The target is a transcriptional regulator from Rhodospirillales, possibly a single domain of the protein.

Target sequence: MTDTPNPIDIQVGARVKLRRQLLGLSQTDLADSLGLTFQQVQKYEKGTNRVSASKLYQLSQTLDVPVAFFFDGLGGEAAETAEVPALTADAVRLVAAFETIHDQAIRAQVVQITRAISAAQPAAVDERLVSAARQAAE

Starting binder sequence: SEAEFRRFLRNLREIFELILEAAEFLSDEHVERVAERFGRLERVVMSRVAAQGNPERYRRAQRLFRDAERGFERILRRRRQ

The predicted pose of the binder on its target:
Amino acid sequence: MTDTPNPIDIQVGARVKLRRQLLGLSQTDLADSLGLTFQQVQKYEKGTNRVSASKLYQLSQTLDVPVAFFFDGLGGEAAETAEVPALTADAVRLVAAFETIHDQAIRAQVVQITRAISAAQPAAVDERLVSAARQAAE
Amino acid sequence: SEAEFRRFLRNLREIFELILEAAEFLSDEHVERVAERFGRLERVVMSRVAAQGNPERYRRAQRLFRDAERGFERILRRRRQ
């Protein structure tokens, strides 16, 4: 029962960090939603502090993934038969191609193009026109 | 390592096709901004390929980027009709 981190806790923490970063949240942002300090979130992400089942459920809600997401990569095969919030087909194609690029300058430019596209979409239908309609429908 | 180079270009082409598919839904202004940033990617890639000292690789990479540029031009032209 010494201080050696459990490999499962390390994996869960890594998945928490991955999803948080994908959503663009800081450790402080995540900590605030959980009622924790950012240092506690750091420990979760490093796997040096175990995430309780209740906190894991909160994480799944806050990070908008099923709880099973945090266990992906532990050798389970459930993902083939379970409905998992998966990347769209286009996202899978993008990730597969991107992972073959090892030059960091090239990777950085691809990321910047992707961010420019994301920022340029009708990013959230401008809420002024749509918000009035939604509020009226309440 | 010619196989590795061809795979690199194939994967870049896949990325470019996805970028062009997404760009079809952007305003003309944003398509132009994406195309400008695409030029920055081109400069980095062509620099790396040039450093390999292989003219055939350079021409293949150059063709990949010219094809992508025609894709952006096609999007902008189609919308003016």

All structures and binding effects described here are computed, not measured.

## Trial 1: Positions 14, 17, 18 and 26

Consider lysine in place of the binder's Glu14, tyrosine in place of Glu17, serine in place of Leu18 and tyrosine in place of Leu26, which together greatly worsen predicted binding. The variant cannot be placed reliably on the target. In the parent, here the starting design, Glu14 forms a salt bridge with target Arg93, and Leu18 lies against target Asp90, Arg93 and Leu94. Charge reversal and lost hydrophobic surface are plausible causes, though neither is isolated.

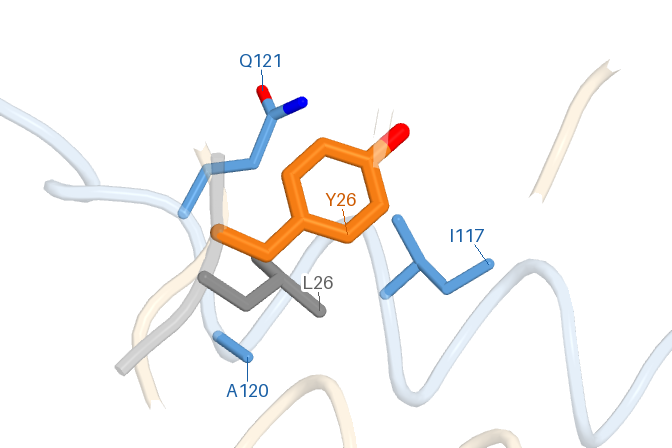
Tyrosine in place of Leu26, overlaid on the parent's pose near target Ile117, Ala120 and Gln121, with the old side chain gray, the new one orange and target residues blue. Here and below, any dashes link polar atoms that lie close in one sampled model; some don't hold up in repeat predictions, and the text doesn't count them.

## Trial 2: Positions 14, 15, 26 and 40

What glycine in place of Glu14, leucine in place of Ile15, valine in place of Leu26 and tyrosine in place of Arg40 do, taken together, is reduce predicted binding. Again no dependable pose emerges. Glycine cannot pair with target Arg93 and tends to destabilize helices, while Ile15's fit against target Leu94 and Ala97 may depend on its shape.

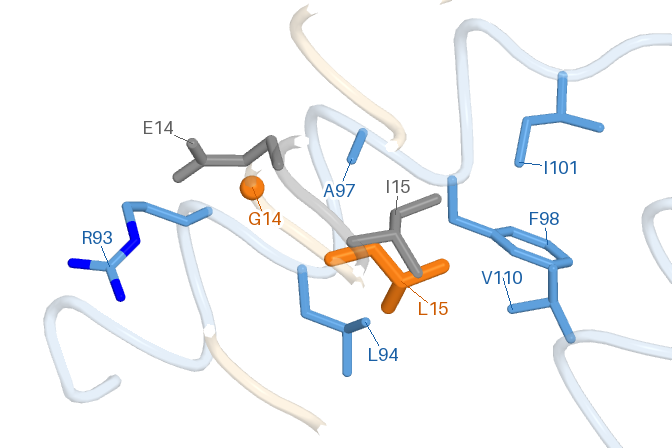
Leucine in place of Ile15 and glycine in place of Glu14, with target Arg93, Leu94 and Ala97.

## Trial 3: Position 11

Looking at alanine in place of Asn11, the predicted binding verdict is favorable. The first-helix asparagine touches target Ala97 and hydrogen-bonds to Thr100; alanine gives up that bond and meets Ala97 and Ile101. A small, helix-favoring side chain probably suits this nonpolar patch better. Binder Ile15 also reaches target Val110 and binder Glu17 pairs with Arg93, although binder Glu14 leaves Ala97. This variant becomes the parent.

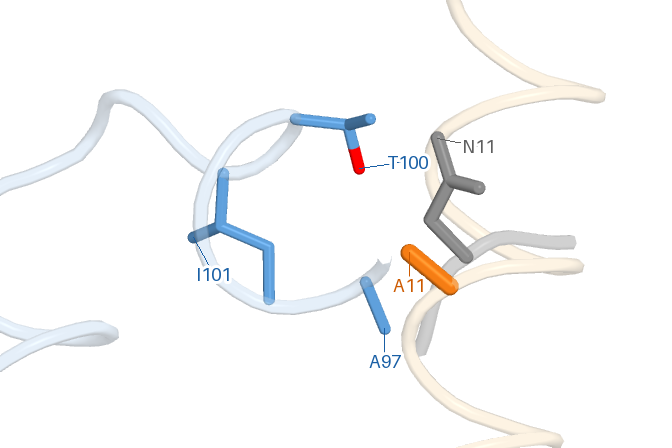
Alanine in place of Asn11, with target Ala97, Thr100 and Ile101.

## Trial 4: Positions 30, 38 and 40

With glycine in place of His30, alanine in place of Phe38 and lysine in place of Arg40, the modelled grip on the target is tighter than before. Position 30 largely withdraws from target Ala120, while positions 38 and 40 still only graze target Ile113 and Gln109, respectively. Less bulk on the second helix may let the binder settle, since its Val34 gains target Ala116 and its Glu14 regains Ala97. All three mutations are carried forward, their individual contributions unknown.

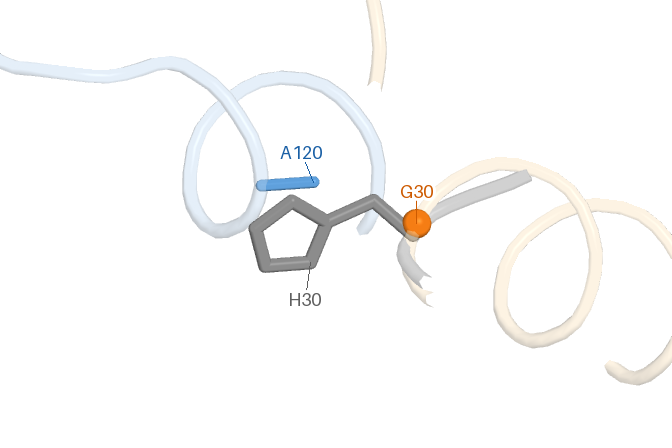
Glycine in place of His30 near target Ala120, with the old binder overlaid on the new pose.

## Trial 5: Position 36

For arginine in place of Glu36, predicted binding stays put. Neither side chain at this second-helix position holds a contact with the target, which probably explains why reversing the charge matters so little. The parent is retained.

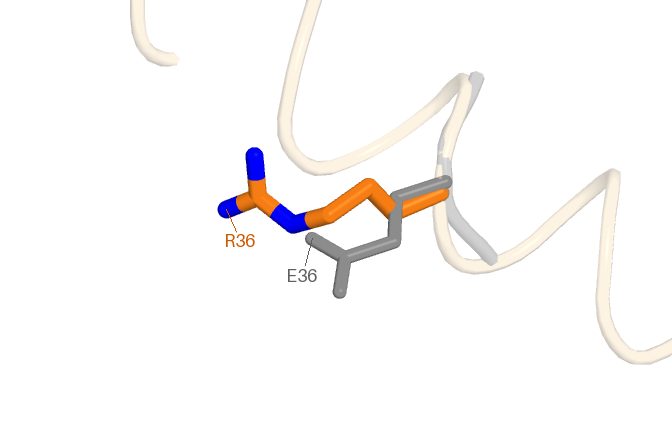
Arginine in place of Glu36, with no target residue close enough to draw.

## Trial 6: Position 26

Under histidine in place of Leu26, predicted binding is far worse. The leucine, in the loop between the first two helices, rests against target Ala120 and Gln121. Histidine keeps these contacts and adds Ile117, including a hydrogen bond to its backbone, but binder Ala22 loses Ile117. The ring may displace useful nonpolar packing, though the contacts alone do not explain so large a drop.

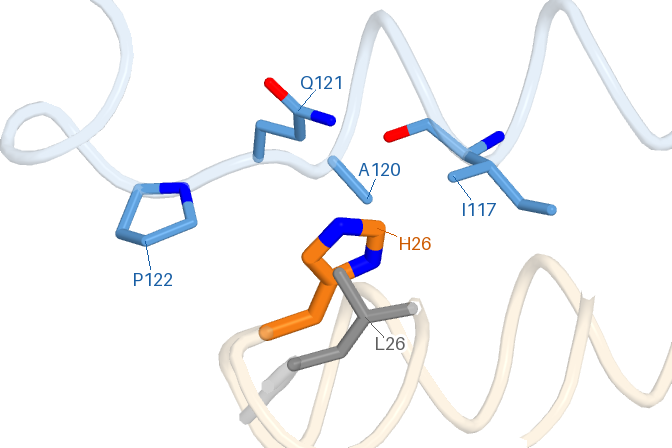
Histidine in place of Leu26, with target Ile117, Ala120, Gln121 and Pro122.

## Trial 7: Position 44

Consider isoleucine in place of Val44, which tends to leave predicted binding alone. The longer side chain keeps target Ala105 and trades Ile106 for Gln109, while binder Leu41 loses target Val110 and binder Arg48 loses its packing against Asp103. The extra carbon seems merely to redistribute contact, and the parent keeps valine.

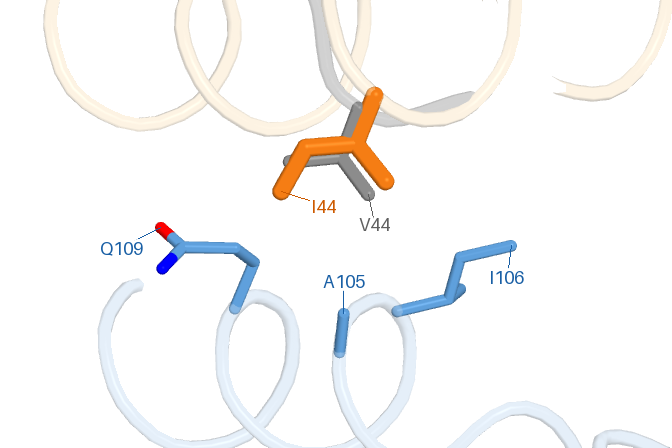
Isoleucine in place of Val44, with target Ala105, Ile106 and Gln109.

## Trial 8: Position 23

What valine in place of Ala23 does, basically, is leave predicted binding as it was. Valine reaches target Ile117, which alanine does not consistently touch. Binder Ile19 and Ala22 already lie against that residue, so further cover may add little. The mutation is not kept.

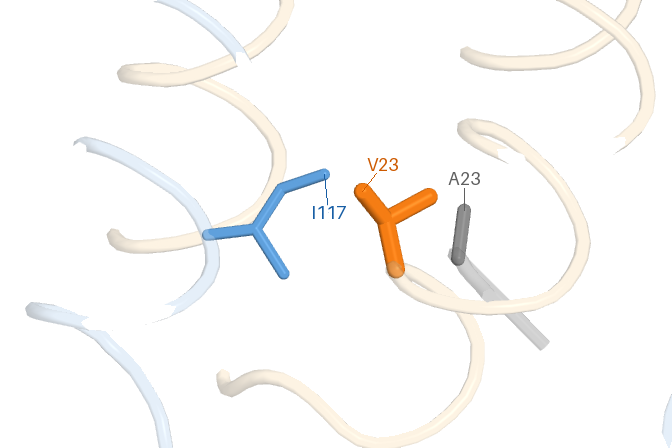
Valine in place of Ala23, with target Ile117.

## Trial 9: Positions 8, 17, 18 and 21

Looking at tryptophan in place of Phe8, proline in place of both Glu17 and Leu18, and tyrosine in place of Glu21, the computed verdict is strongly unfavorable. No trustworthy complex results. Consecutive prolines probably break the first helix, and both replaced glutamates pair with target Arg93 in the parent. Whether tryptophan could fit against target Ile101 and Ile106 remains open.

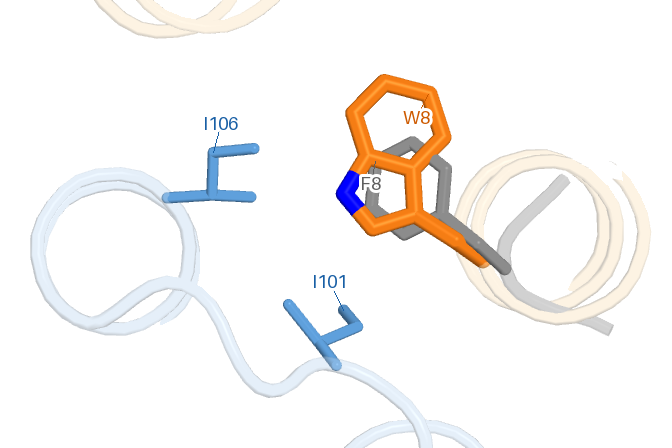
Tryptophan in place of Phe8, with target Ile101 and Ile106.

## Trial 10: Positions 12, 18 and 19

With tryptophan in place of each of Leu12, Leu18 and Ile19, the predicted grip is far looser than before, and the binding geometry is uncertain. In the parent, Leu12 brushes target Ile101, Leu18 sits by Leu94, and Ile19 meets Ile113 and Ile117. Three large rings probably overfill an interface suited to smaller aliphatic groups.

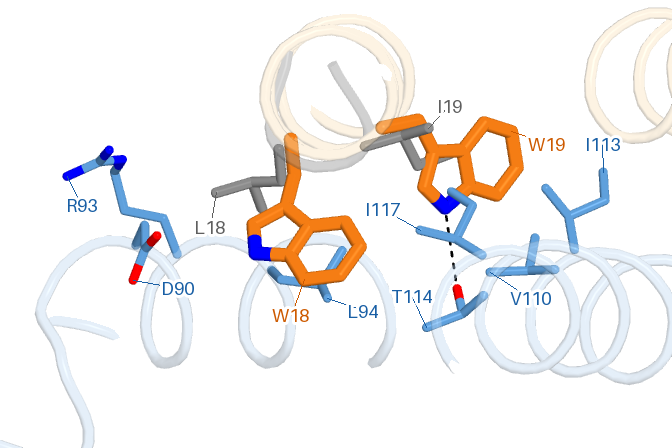
Tryptophan in place of Leu18 and Ile19, with target Asp90, Arg93, Leu94, Ile113 and Ile117.

## Trial 11: Positions 19, 25, 37 and 41

For tryptophan in place of Ile19, lysine in place of Phe25, threonine in place of Arg37 and histidine in place of Leu41, predicted binding goes down sharply. Tryptophan adds target Val110 and a hydrogen bond to Thr114, but binder Ala22 loses Ile117. Lysine abandons target Leu129, and threonine exchanges Gln112 and Ile113 for Ala116. Histidine hydrogen-bonds to target Gln109 but gives up leucine's contacts with Ile106 and Val110. The new polar bonds may be poor compensation for disturbed hydrophobic packing.

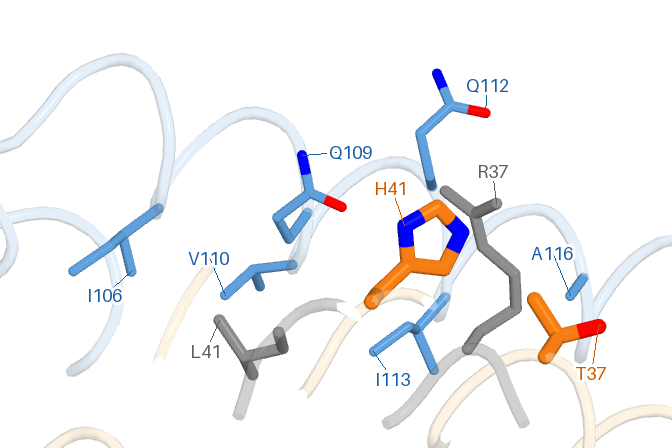
Histidine in place of Leu41 and threonine in place of Arg37, with target Ile106, Gln109, Val110, Ile113 and Ala116.

## Trial 12: Position 25

Under methionine in place of Phe25, predicted binding is essentially unaffected. Phenylalanine leans on target Leu129, whereas methionine only skims Ala133, suggesting that this contact near the target's C-terminus contributes little. The parent stands.

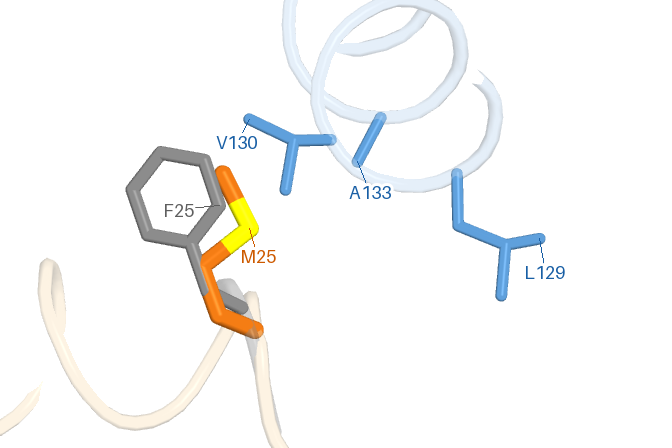
Methionine in place of Phe25, with target Leu129, Val130 and Ala133.

## Trial 13: Position 27

Consider aspartate in place of Ser27, which makes little difference to predicted binding. Neither residue at this loop position engages the target consistently. Binder Ile15 slips from target Leu94 at no evident cost, and serine is retained.

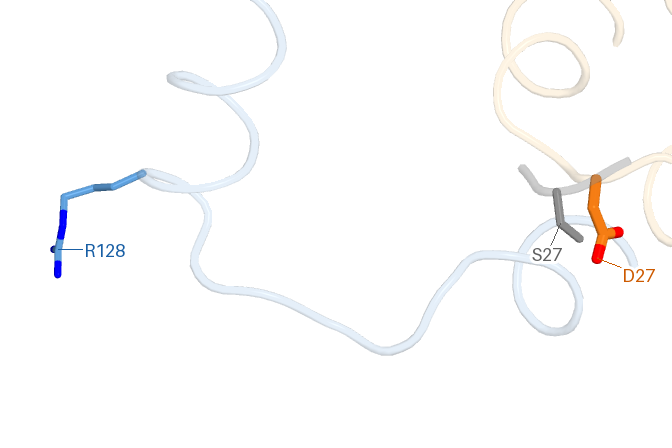
Aspartate in place of Ser27, with target Arg128.

## Trial 14: Positions 16, 19, 37 and 44

What leucine in place of Phe16, valine in place of Ile19, glutamate in place of Arg37 and isoleucine in place of Val44 jointly do is boost predicted binding. Position 16 stays off the interface, and valine preserves contact with target Ile113 and Ile117. Glutamate leaves target Gln112, keeps Ile113 and hydrogen-bonds to Gln109, including through backbone. Binder Ile44 and Lys40 also close against Gln109. Better engagement of this glutamine's amide may underlie the gain, although only Ile44 has been tested alone, with a neutral result. All four mutations enter the parent.

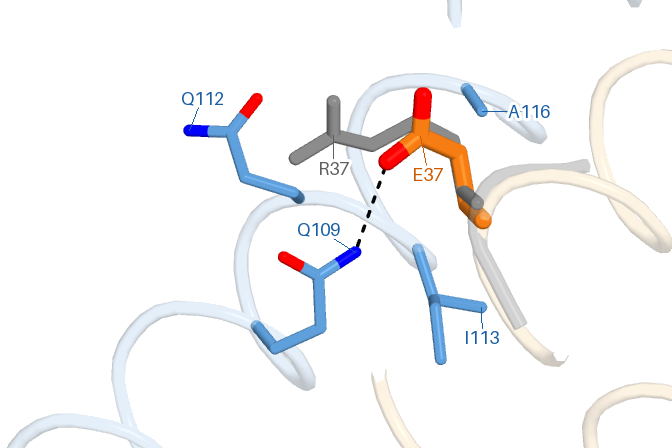
Glutamate in place of Arg37, with target Gln109, Gln112, Ile113 and Ala116.

## Trial 15: Positions 8, 33 and 71

Looking at leucine in place of Phe8, alanine in place of Arg33 and arginine in place of Gly71, the predicted verdict is neutral. Leucine preserves contact with target Ile101 and Ile106, and positions 33 and 71, on the second and third helices, remain clear of the target. None is kept.

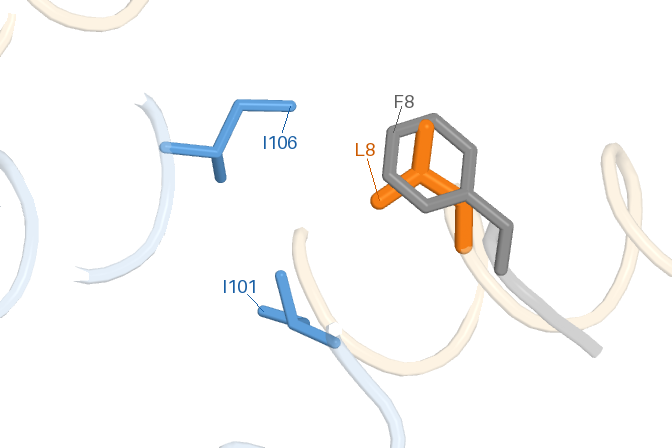
Leucine in place of Phe8 in the triple variant, with target Ile101 and Ile106.

## Trial 16: Position 8

With only leucine in place of Phe8, the modelled grip is no tighter or looser than before. Both side chains meet target Ile101 and Ile106, so this site appears to need hydrophobic cover but not an aromatic ring. Phenylalanine stays.

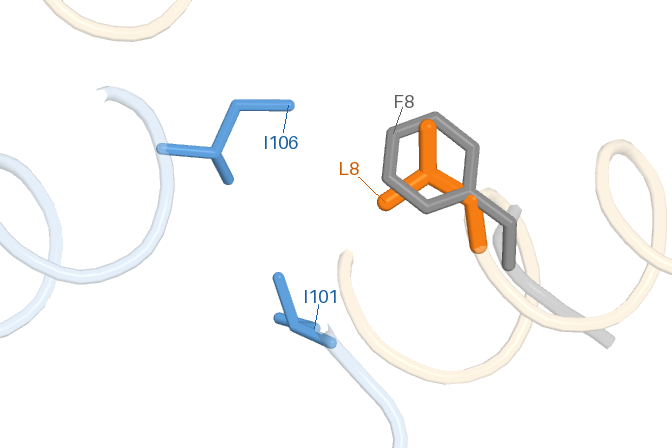
Leucine in place of Phe8 alone, with target Ile101 and Ile106.

## Trial 17: Positions 7, 15, 21 and 41

For valine in place of Arg7, leucine in place of Ile15, phenylalanine in place of Glu21 and asparagine in place of Leu41, predicted binding falls steeply. The variant has no reliable placement. Asparagine is a poor chemical match for target Ile106, Val110 and Ile113, which surround the parent's Leu41. Replacing Glu21 ends a possible repulsion with target Asp90 but also removes a salt bridge to Arg93. The effects cannot be separated.

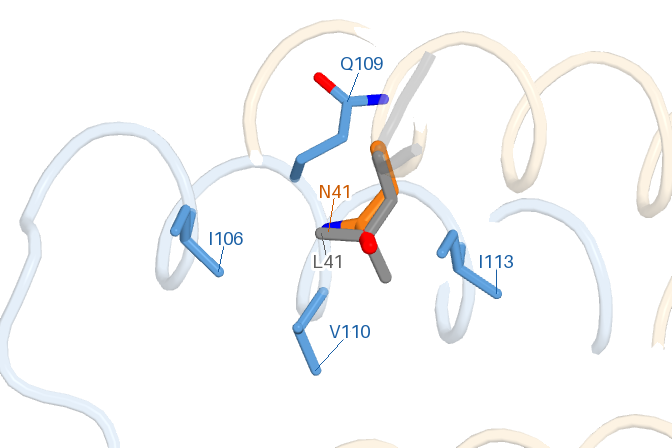
Asparagine in place of Leu41, with target Ile106, Gln109, Val110 and Ile113.

## Trial 18: Positions 28, 66 and 73

Under proline in place of Asp28, alanine in place of Arg66 and aspartate in place of Glu73, predicted binding is about the same. None of these positions maintains contact with the target, and proline is probably tolerated because it falls at the start of the second helix. The parent is unchanged.

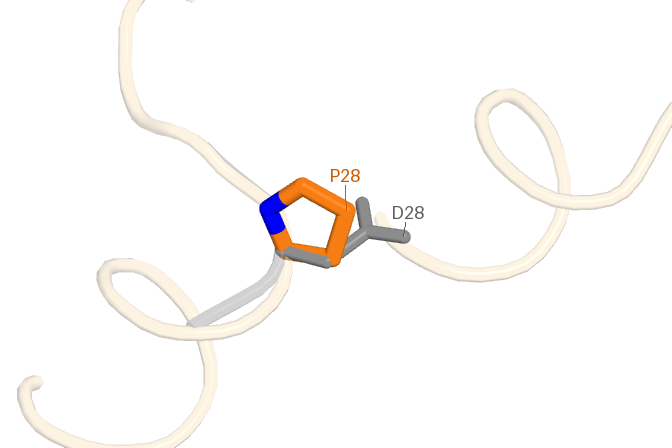
Proline in place of Asp28, with no target residue close enough to draw.

## The resulting design

The best design is that of trial 14, which also carries the mutations of trials 3 and 4. It is predicted to bind far better than the starting design, with a confidently modelled interface.

Final binder sequence: SEAEFRRFLRALREILELVLEAAEFLSDEGVERVAEEAGKLERIVMSRVAAQGNPERYRRAQRLFRDAERGFERILRRRRQ

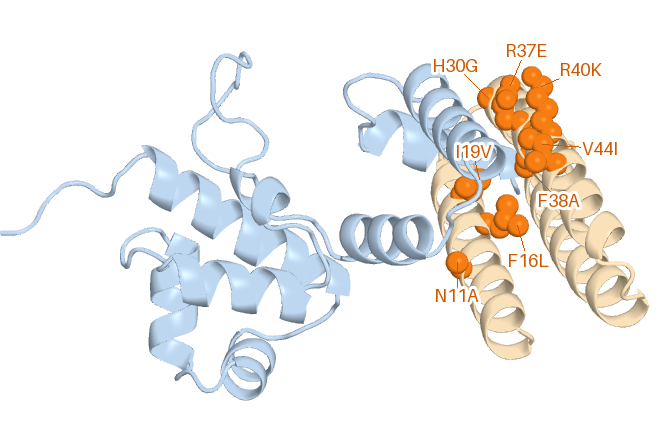
The final complex, with the target pale blue, the binder pale orange and side chains that differ from the start as orange spheres.

## What the target wants

The predictions favor a binder whose first two helices cover the target's hydrophobic surface with mostly aliphatic side chains. Binder Ile15 and Leu18 cover target Leu94, Val19 and Ala22 meet Ile117, and Leu41 lies among Ile106, Val110 and Ile113, supported by Val34, Ile44 and Val45. Binder position 8 accepts phenylalanine or leucine, position 11 prefers alanine to asparagine, and loop position 26 prefers leucine to histidine.

Polar partners complete the modelled interface: binder Glu14 and Glu21 for target Arg93, binder Glu37 for Gln109, and binder Arg48 for Asp103.

On evidence mostly from combined mutations, the predictions disfavor prolines within the first helix, tryptophans crowded into the interface, polar residues at binder positions 18 and 41, and loss of the acids facing target Arg93. An added hydrogen bond does not ensure better predicted binding, and changes confined to positions away from the interface offer little.